# Mutating a minibinder against a Pseudomonas DUF3077 protein

The target is a DUF3077 domain-containing protein from Pseudomonas.

Target sequence: MSDVKLNALSATHYYNGDDRAKRIIAVSAALELIASRASSADSVHLEQEFDNLNKYADQIQAAIQQR

Starting binder sequence: SSEFNDSLSEYEELLKAIFKKVFSLFVILMRQYNNPRTAVKMFKKLIKKVARSLGGDEELIITFIKGRPKFQKEFIEFVKEINQ

The predicted pose of the binder on its target:
Amino acid sequence: MSDVKLNALSATHYYNGDDRAKRIIAVSAALELIASRASSADSVHLEQEFDNLNKYADQIQAAIQQR
Amino acid sequence: SSEFNDSLSEYEELLKAIFKKVFSLFVILMRQYNNPRTAVKMFKKLIKKVARSLGGDEELIITFIKGRPKFQKEFIEFVKEINQ
């Protein structure tokens, strides 16, 4: 249960939201992934992860929209 | 301008969620660095990266942060406590 995303409402917000809302949700999801990795790994390079934030958000949006 | 602030108010709950995650990353940054000043500098860099990632409108996001004094106050107090 704790490994499942906490809120299916985020997916609903994504589909119902405009382009700006979709991007905010994607960036939020990317930040959660970075935080999860940083919490579970001893040597995560956070500056490099922050540099990848935009790319991660792009990849999340592409995956959601590619049904 | 009031149009600028009004257009972002409908996204307030989503932006709060982003900043909550940003604050949790700051705690992780403090864990990874022995120097709190370095962690604060990395945190400021993170804020700028987030603003840029939100559609490339960094001034809009920065203005949103500045236009929400309650958020700004909580962030400033948190940073002060870490830097003691």
């Amino acid at each position: 249960m704790s490994d499942v995303k906490l809120n299916a409402l985020s997916a609903t917000h994504y589909y119902n939201g405009d382009d700006r809302a979709k991007r905010i949700i994607a960036v939020s999801a990317a930040l959660e992934l970075i935080a999860s990795r940083a919490s579970s790994a001893d040597s995560v390079h956070l500056e490099q992860e922050f540099d990848n934030l935009n790319k991660y958000a792009d990849q999340i949006q592409a995956a959601i929209q590619q049904r | 301008s009031s149009e600028f602030n009004d257009s972002l108010s409908e996204y307030e709950e989503l932006l709060k969620a982003i900043f909550k995650k940003v604050f949790s990353l700051f705690v992780i940054l403090m864990r990874q660095y022995n120097n709190p000043r370095t962690a604060v500098k990395m945190f400021k860099k993170l804020i700028k990266k987030v603003a840029r990632s939100l559609g490339g409108d960094e001034e809009l996001i920065i203005t949103f942060i500045k236009g929400r004094p309650k958020f700004q106050k909580e962030f400033i107090e948190f940073v002060k406590e870490i830097n003691q």

All structures and binding effects here are computed rather than measured, and may be mistaken.

Design 1. The starting binder, our first reference, receives Y11R, V22G and R31E in helix 1. Tyr11 hydrogen-bonds to target Asp18 and packs against it, Arg20, Ala21 and Ile24. Val22 grazes target Leu31, and Arg31 has no steady contact. Our model suggests that these mutations severely hinder recognition. No reliable binding arrangement emerges. Losing the aromatic ring may be responsible, though glycine could also loosen the helix.

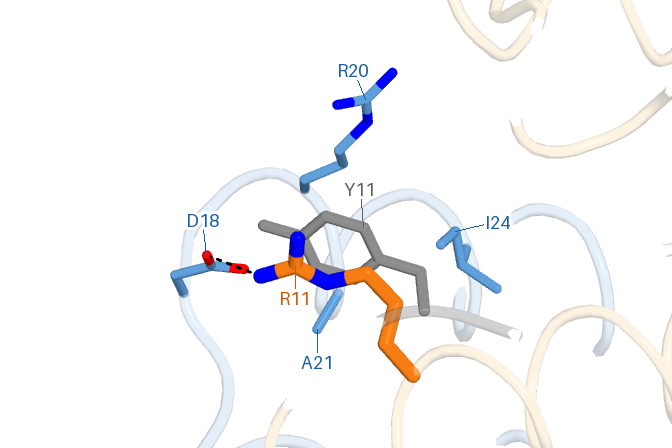
Y11R near target Asp18, Arg20, Ala21 and Ile24, with the old side chain gray, the new one orange and target residues blue. In every panel, a dashed line is a polar contact in that particular model; the text counts only contacts that most of the models share.

Design 2. L15R, S53Q and L60E alter helices 1, 2 and 3, respectively. Leu15 rests on target Ile24, and Leu60 brushes target Arg20. Ser53 makes a backbone hydrogen bond to target Arg23 and touches Leu53 and Asn54. This variant is predicted to bind far less tightly than the reference. It cannot be placed confidently, perhaps because arginine suits a hydrophobic contact poorly or glutamine needs more room than serine.

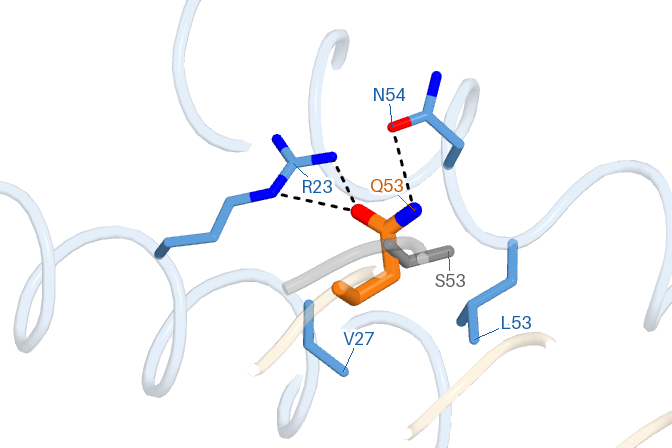
S53Q near target Arg23, Val27, Leu53 and Asn54.

Design 3. L8V and K21E in helix 1 accompany D57N in a loop. Leu8 contacts target Arg20, which Asp57 only skims. Lys21 hydrogen-bonds to target Ser28 and lies against Leu31 and Glu32. These mutations are expected to leave the complex about as strong as before, and the reference stays. Val8 and Asn57 lack steady contacts, Glu21 sits near the like-charged target Glu32, and binder Gln32 loses its hydrogen bond to the target Val44 backbone. The contacts do not explain this tolerance.

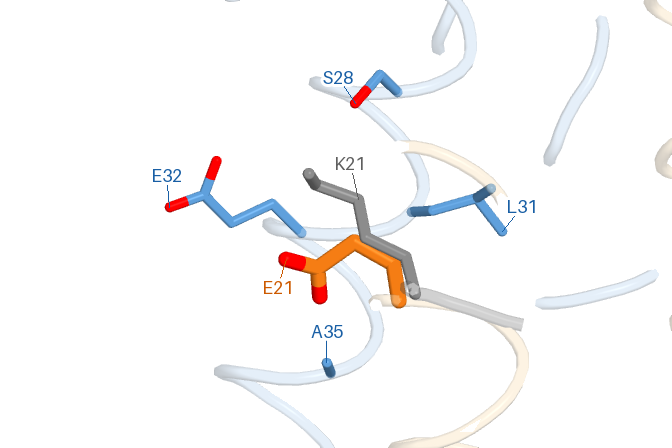
K21E near target Ser28, Leu31, Glu32 and Ala35.

Design 4. The mutations are L15F, I28K and S53T. Leu15 meets target Ile24, Ile28 in helix 1 covers target Ala38, and Ser53 adjoins target Arg23, Leu53 and Asn54. What they do, in the prediction, is reduce binding. Phe15 retains its partner, Lys28 hydrogen-bonds to target Ser39, and Thr53 adds target Val27. Lost packing, at target Ala38 and between binder Tyr11 and target Asp18, may outweigh those gains.

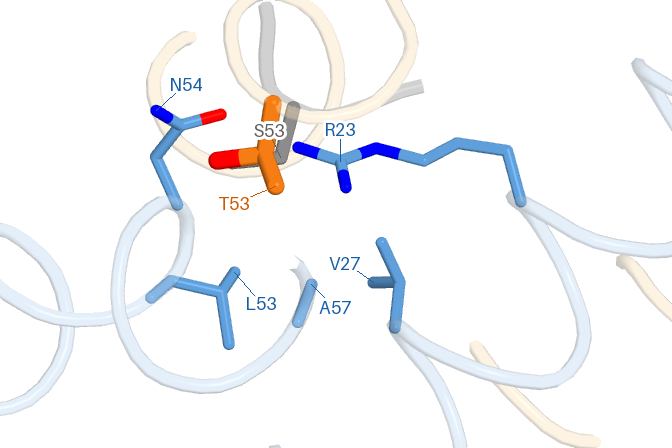
S53T near target Arg23, Val27, Leu53 and Asn54.

Design 5. I18M, K21R and I28G all fall in helix 1. Ile18 touches target Ile24, Val27 and Ser28, Lys21 hydrogen-bonds to that serine, and Ile28 meets target Ala38. Our model suggests that the combination hinders recognition. Arg21 trades the hydrogen bond for a salt bridge to target Glu32, Met18 keeps only target Ser28, and Gly28 loses contact. Binder Gln32 also loses its hydrogen bond. Glycine is a plausible cause, offering neither side-chain packing nor helix stability.

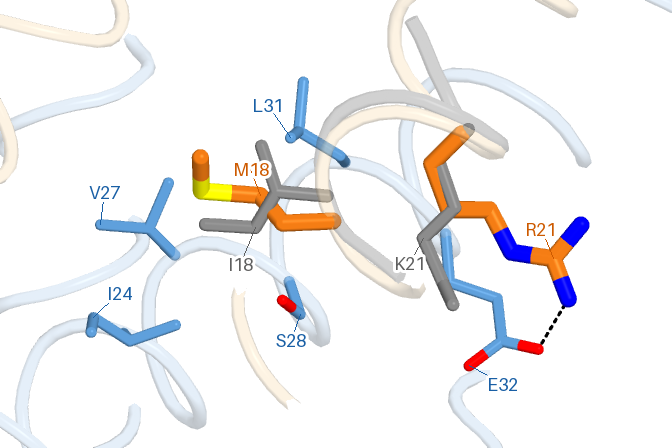
K21R and I18M near target Ile24, Val27, Ser28, Leu31 and Glu32.

Design 6. Y11D and L15I change residues that share target Ile24, while M42V changes a helix 2 residue lying against target Glu47 and Phe50. The variant is predicted to bind much more weakly than the reference. No dependable complex is found. Aspartate probably cannot replace the ring's packing, and it may repel target Asp18, but the other mutations could contribute.

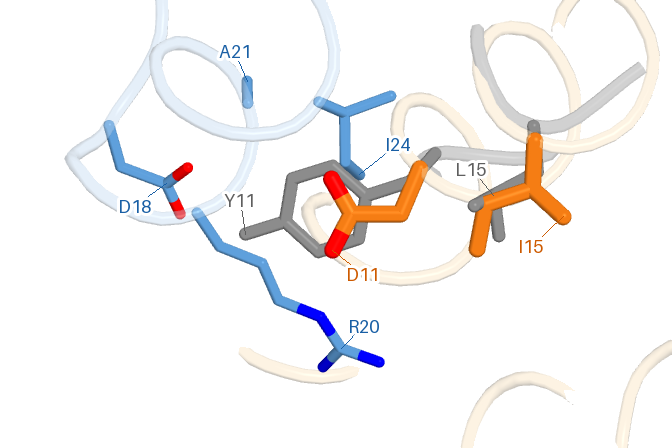
Y11D and L15I near target Asp18, Arg20, Ala21 and Ile24.

Design 7. Y11E, I28V and R31E replace the tyrosine at target Asp18, the isoleucine at target Ala38 and an arginine without a steady partner. They are expected to weaken the complex. Glu11 forms a salt bridge with target Arg20 and retains Ile24, but loses Asp18 and Ala21. Val28 scarcely reaches target Ala38 and Leu46, and binder Ser53 loses target Asn54. The salt bridge apparently cannot repay the lost packing.

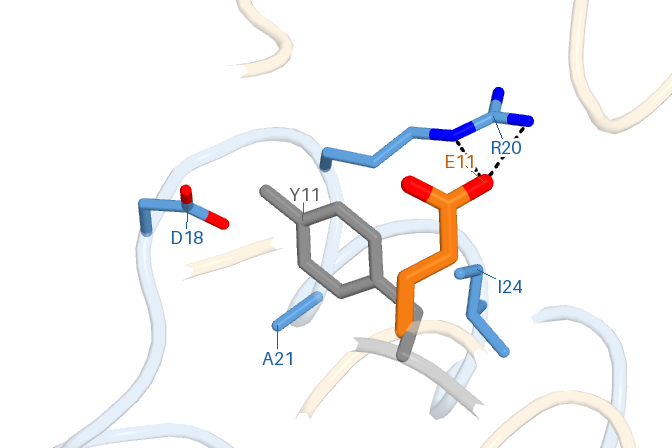
Y11E near target Asp18, Arg20, Ala21 and Ile24.

Design 8. I28Q and R31Q come with V50A in helix 2. Ile28 contacts target Ala38, Arg31 has no steady partner, and Val50 sits against target Leu31 and Leu53. Their predicted effect, basically, is to reduce binding sharply. The binder's placement becomes uncertain. A polar residue at 28 and a smaller one at 50 may erode separate hydrophobic contacts together.

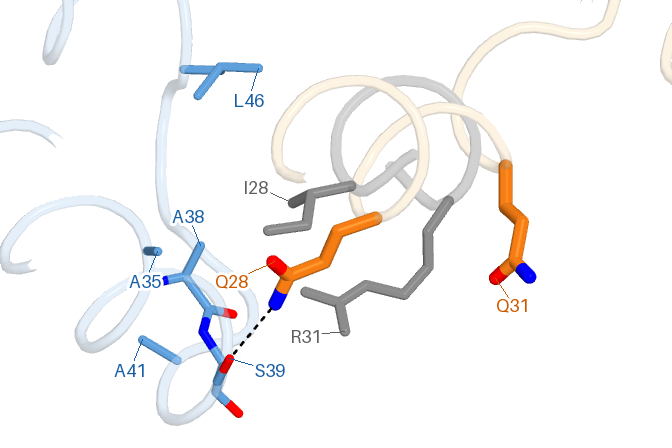
I28Q and R31Q near target Ala35, Ala38, Ser39 and Leu46.

Design 9. K45H and S53Y both lie in helix 2. Lys45 forms a salt bridge with target Glu47, and Ser53 sits by target Arg23, Leu53 and Asn54. Our model suggests that the pair greatly hinders recognition. There is no trustworthy arrangement to inspect. Mostly neutral histidine would likely forfeit the salt bridge, and tyrosine may be too bulky for the serine's place.

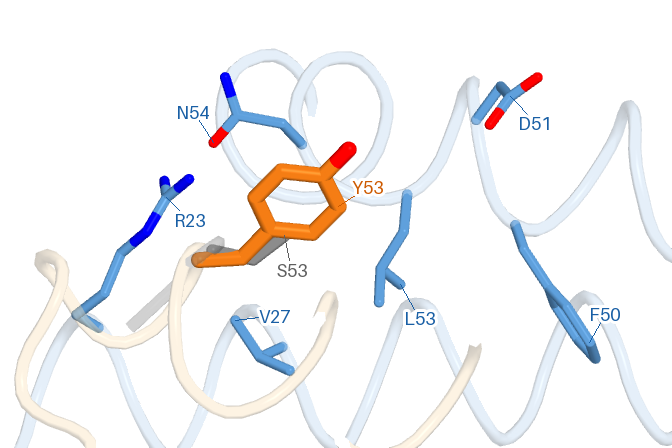
S53Y near target Arg23, Val27, Phe50, Asp51, Leu53 and Asn54.

Design 10. I18V and L29I modify helix 1, where Ile18 contacts target Ile24, Val27 and Ser28, and Leu29 contacts target Leu46 and Phe50. This variant is predicted to bind more tightly and becomes the reference, carrying both mutations forward. Val18 keeps only target Ser28 and Ile29 only target Phe50, while binder Met42 gains target Leu46. The helices may settle together better, although the contacts alone do not explain the gain.

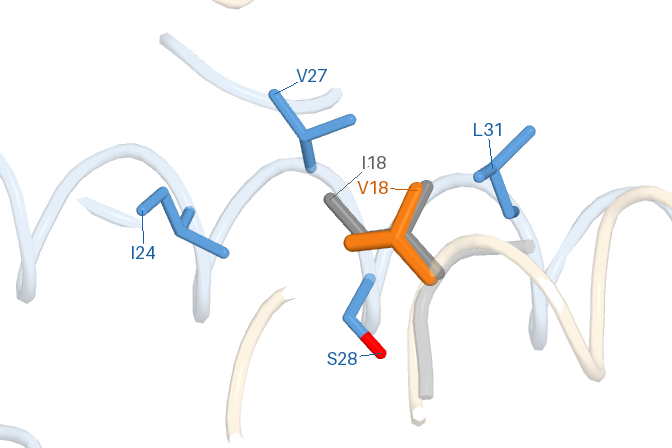
I18V near target Ile24, Val27, Ser28 and Leu31.

Design 11. L15G and I28V shorten Leu15, which touches target Ile24, and Ile28, which now spans target Ala35 and Ala38. The mutations are expected to weaken the complex. Gly15 makes no lasting contact, and Val28 shifts to target Leu46. Reduced hydrophobic coverage is a likely reason, possibly compounded by glycine's flexibility.

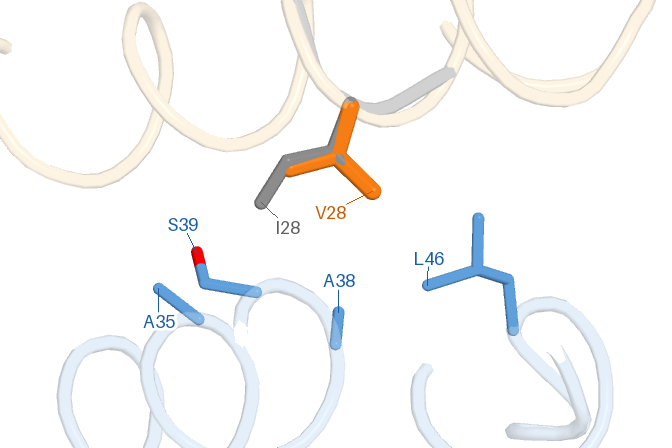
I28V near target Ala35, Ala38, Ser39 and Leu46.

Design 12. E3N, early in helix 1, joins M42I and L60I. Only Met42 has steady partners, namely target Leu46, Glu47 and Phe50. What these mutations do, as modelled, is leave binding about as it was, and they are not kept. Ile42 loses target Leu46 but holds the others, which seems sufficient. Asn3 and Ile60 remain unengaged.

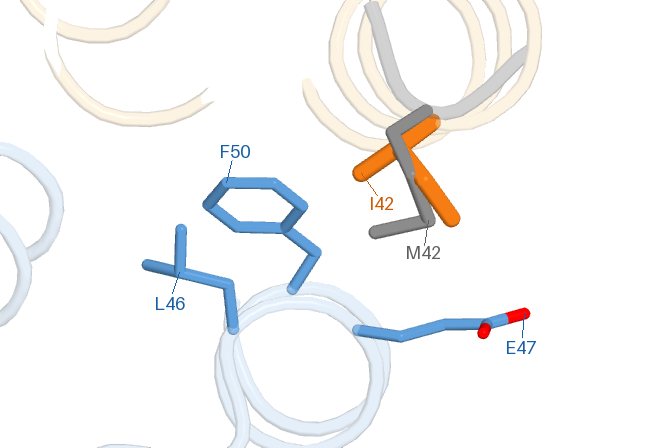
M42I near target Leu46, Glu47 and Phe50.

Design 13. F4L in helix 1 and Q72R in helix 3 affect residues without steady contacts, while L54F affects a loop residue resting on target Ile24 and Val27. Our model suggests that the set hinders recognition. Yet Phe54 adds target Arg23, and binder Asp57 gains a salt bridge to target Arg20. These contacts leave the decline unexplained.

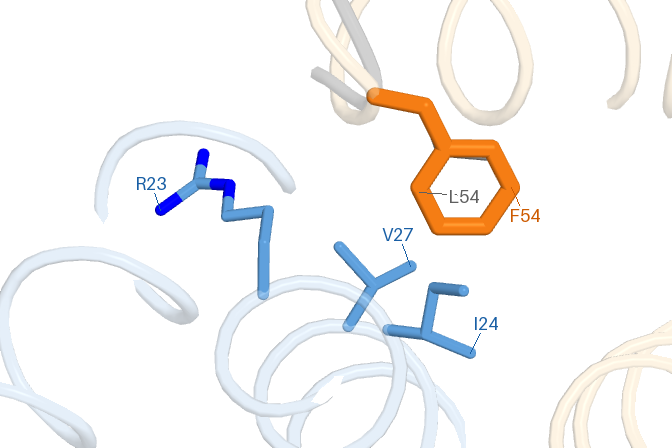
L54F near target Arg23, Ile24 and Val27.

Design 14. The mutations are E10L in helix 1, V50T in helix 2 and T63L in helix 3. Only Val50 steadily touches the target, at Leu31 and Leu53. The variant is predicted to bind more tightly, so all three mutations enter the reference. Leu10 grazes target Ala21, Thr50 lightly touches target Val27, Leu31 and Leu53, and Leu63 has no steady partner. Elsewhere in the binder, Leu25 gains target Leu31, Asp57 packs against target Arg20 and forms a salt bridge with it, and Leu54 loses target Val27. The benefit may be indirect, through a shift in how the binder sits.

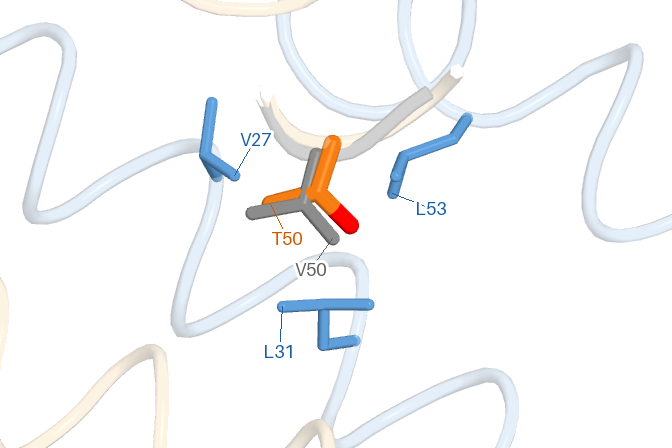
V50T near target Val27, Leu31 and Leu53.

Design 15. I28L and M42I accompany E59I in helix 3. Ile28 covers target Ala35 and Ala38, Met42 meets target Leu46, Glu47 and Phe50, and Glu59 forms a salt bridge with target Arg20. The mutations are expected to weaken the complex. Leu28 loses target Ala38, Ile42 loses target Leu46, and the salt bridge disappears. Binder Phe4, Tyr11 and Lys49 also lose packing, though Gln32 and Leu54 gain contacts. Since M42I appears tolerated in design 12, the other mutations are likelier causes.

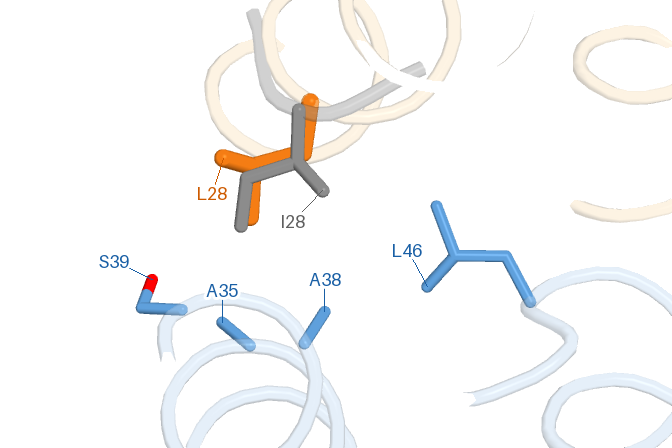
I28L near target Ala35, Ala38, Ser39 and Leu46.

Design 16. E59I is paired with L60I. Glu59 bridges to target Arg20, and Leu60 now lies against that arginine and target Ile24. The computed effect, basically, is to reduce binding. Ile59 has no steady contact and Ile60 only brushes the arginine, which binder Phe4 and Asp57 also release, while Leu54 regains target Val27. The contacts around the arginine seem to depend on one another.

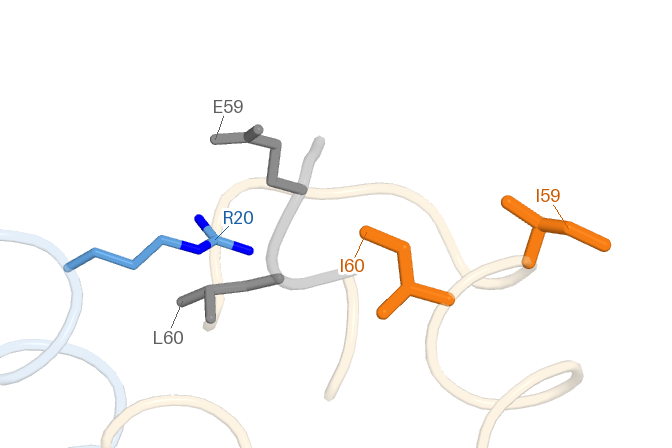
L60I and E59I near target Arg20, with the old binder superimposed on the new pose.

Design 17. F4E and E59K change partners of target Arg20: Phe4 now packs against it, and Glu59 pairs with its charge. Our model suggests that these mutations hinder recognition. Neither new residue holds a contact. Binder Asp57 and Leu60 lose packing against the arginine and Tyr11 loses target Ile24, although Leu54 regains target Val27. Removing the ring and reversing the charge probably unsettle this cluster.

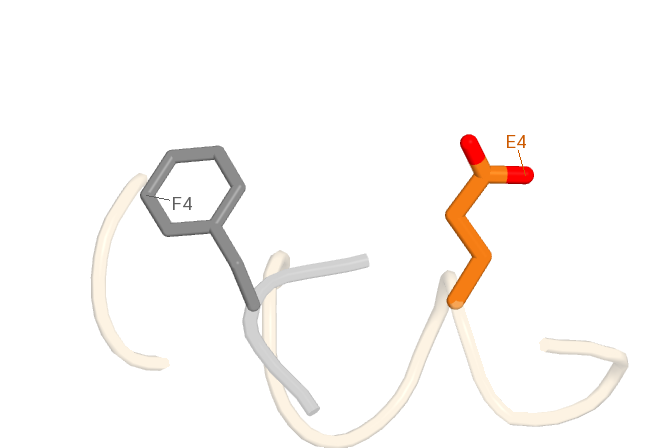
F4E, with the old binder superimposed on the new pose and no target residue close enough to draw.

Design 14 is the best overall. It carries E10L, I18V, L29I, V50T and T63L, has a confidently modelled interface, and is predicted to bind better than the starting binder.

Final binder sequence: SSEFNDSLSLYEELLKAVFKKVFSLFVIIMRQYNNPRTAVKMFKKLIKKTARSLGGDEELIILFIKGRPKFQKEFIEFVKEINQ

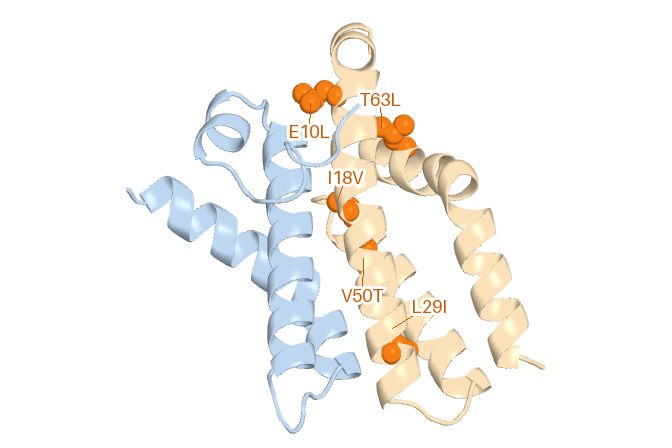
The final complex, with the target pale blue, the binder pale orange and side chains that differ from the start as orange spheres.

The predictions favor a hydrophobic stripe along binder helix 1. Tyr11 supplies a ring and a hydrogen bond to target Asp18, Leu14 and Leu15 cover target Ile24, and Ile28 fits target Ala35 and Ala38. Binder Leu25 and Ile29, with Met42 and Leu46 from helix 2, surround target Phe50. Compact side chains appear to suit binder positions 18, 50 and 53, here valine, threonine and serine.

Around this core, the predictions favor complementary charges. Binder Lys21 pairs with target Glu32, and Lys45 and Lys49 serve the acidic patch of target Glu47 and Asp51. Binder Asp57 and Glu59 hold target Arg20, supported by packing from binder Phe4 and Leu60.

They disfavor designs that put a charge at binder position 11, replace Leu15 or Ile28, enlarge Ser53, remove the acid at 59 or introduce glycine into helix 1. Because every design changes several residues at once, each of these preferences remains an inference.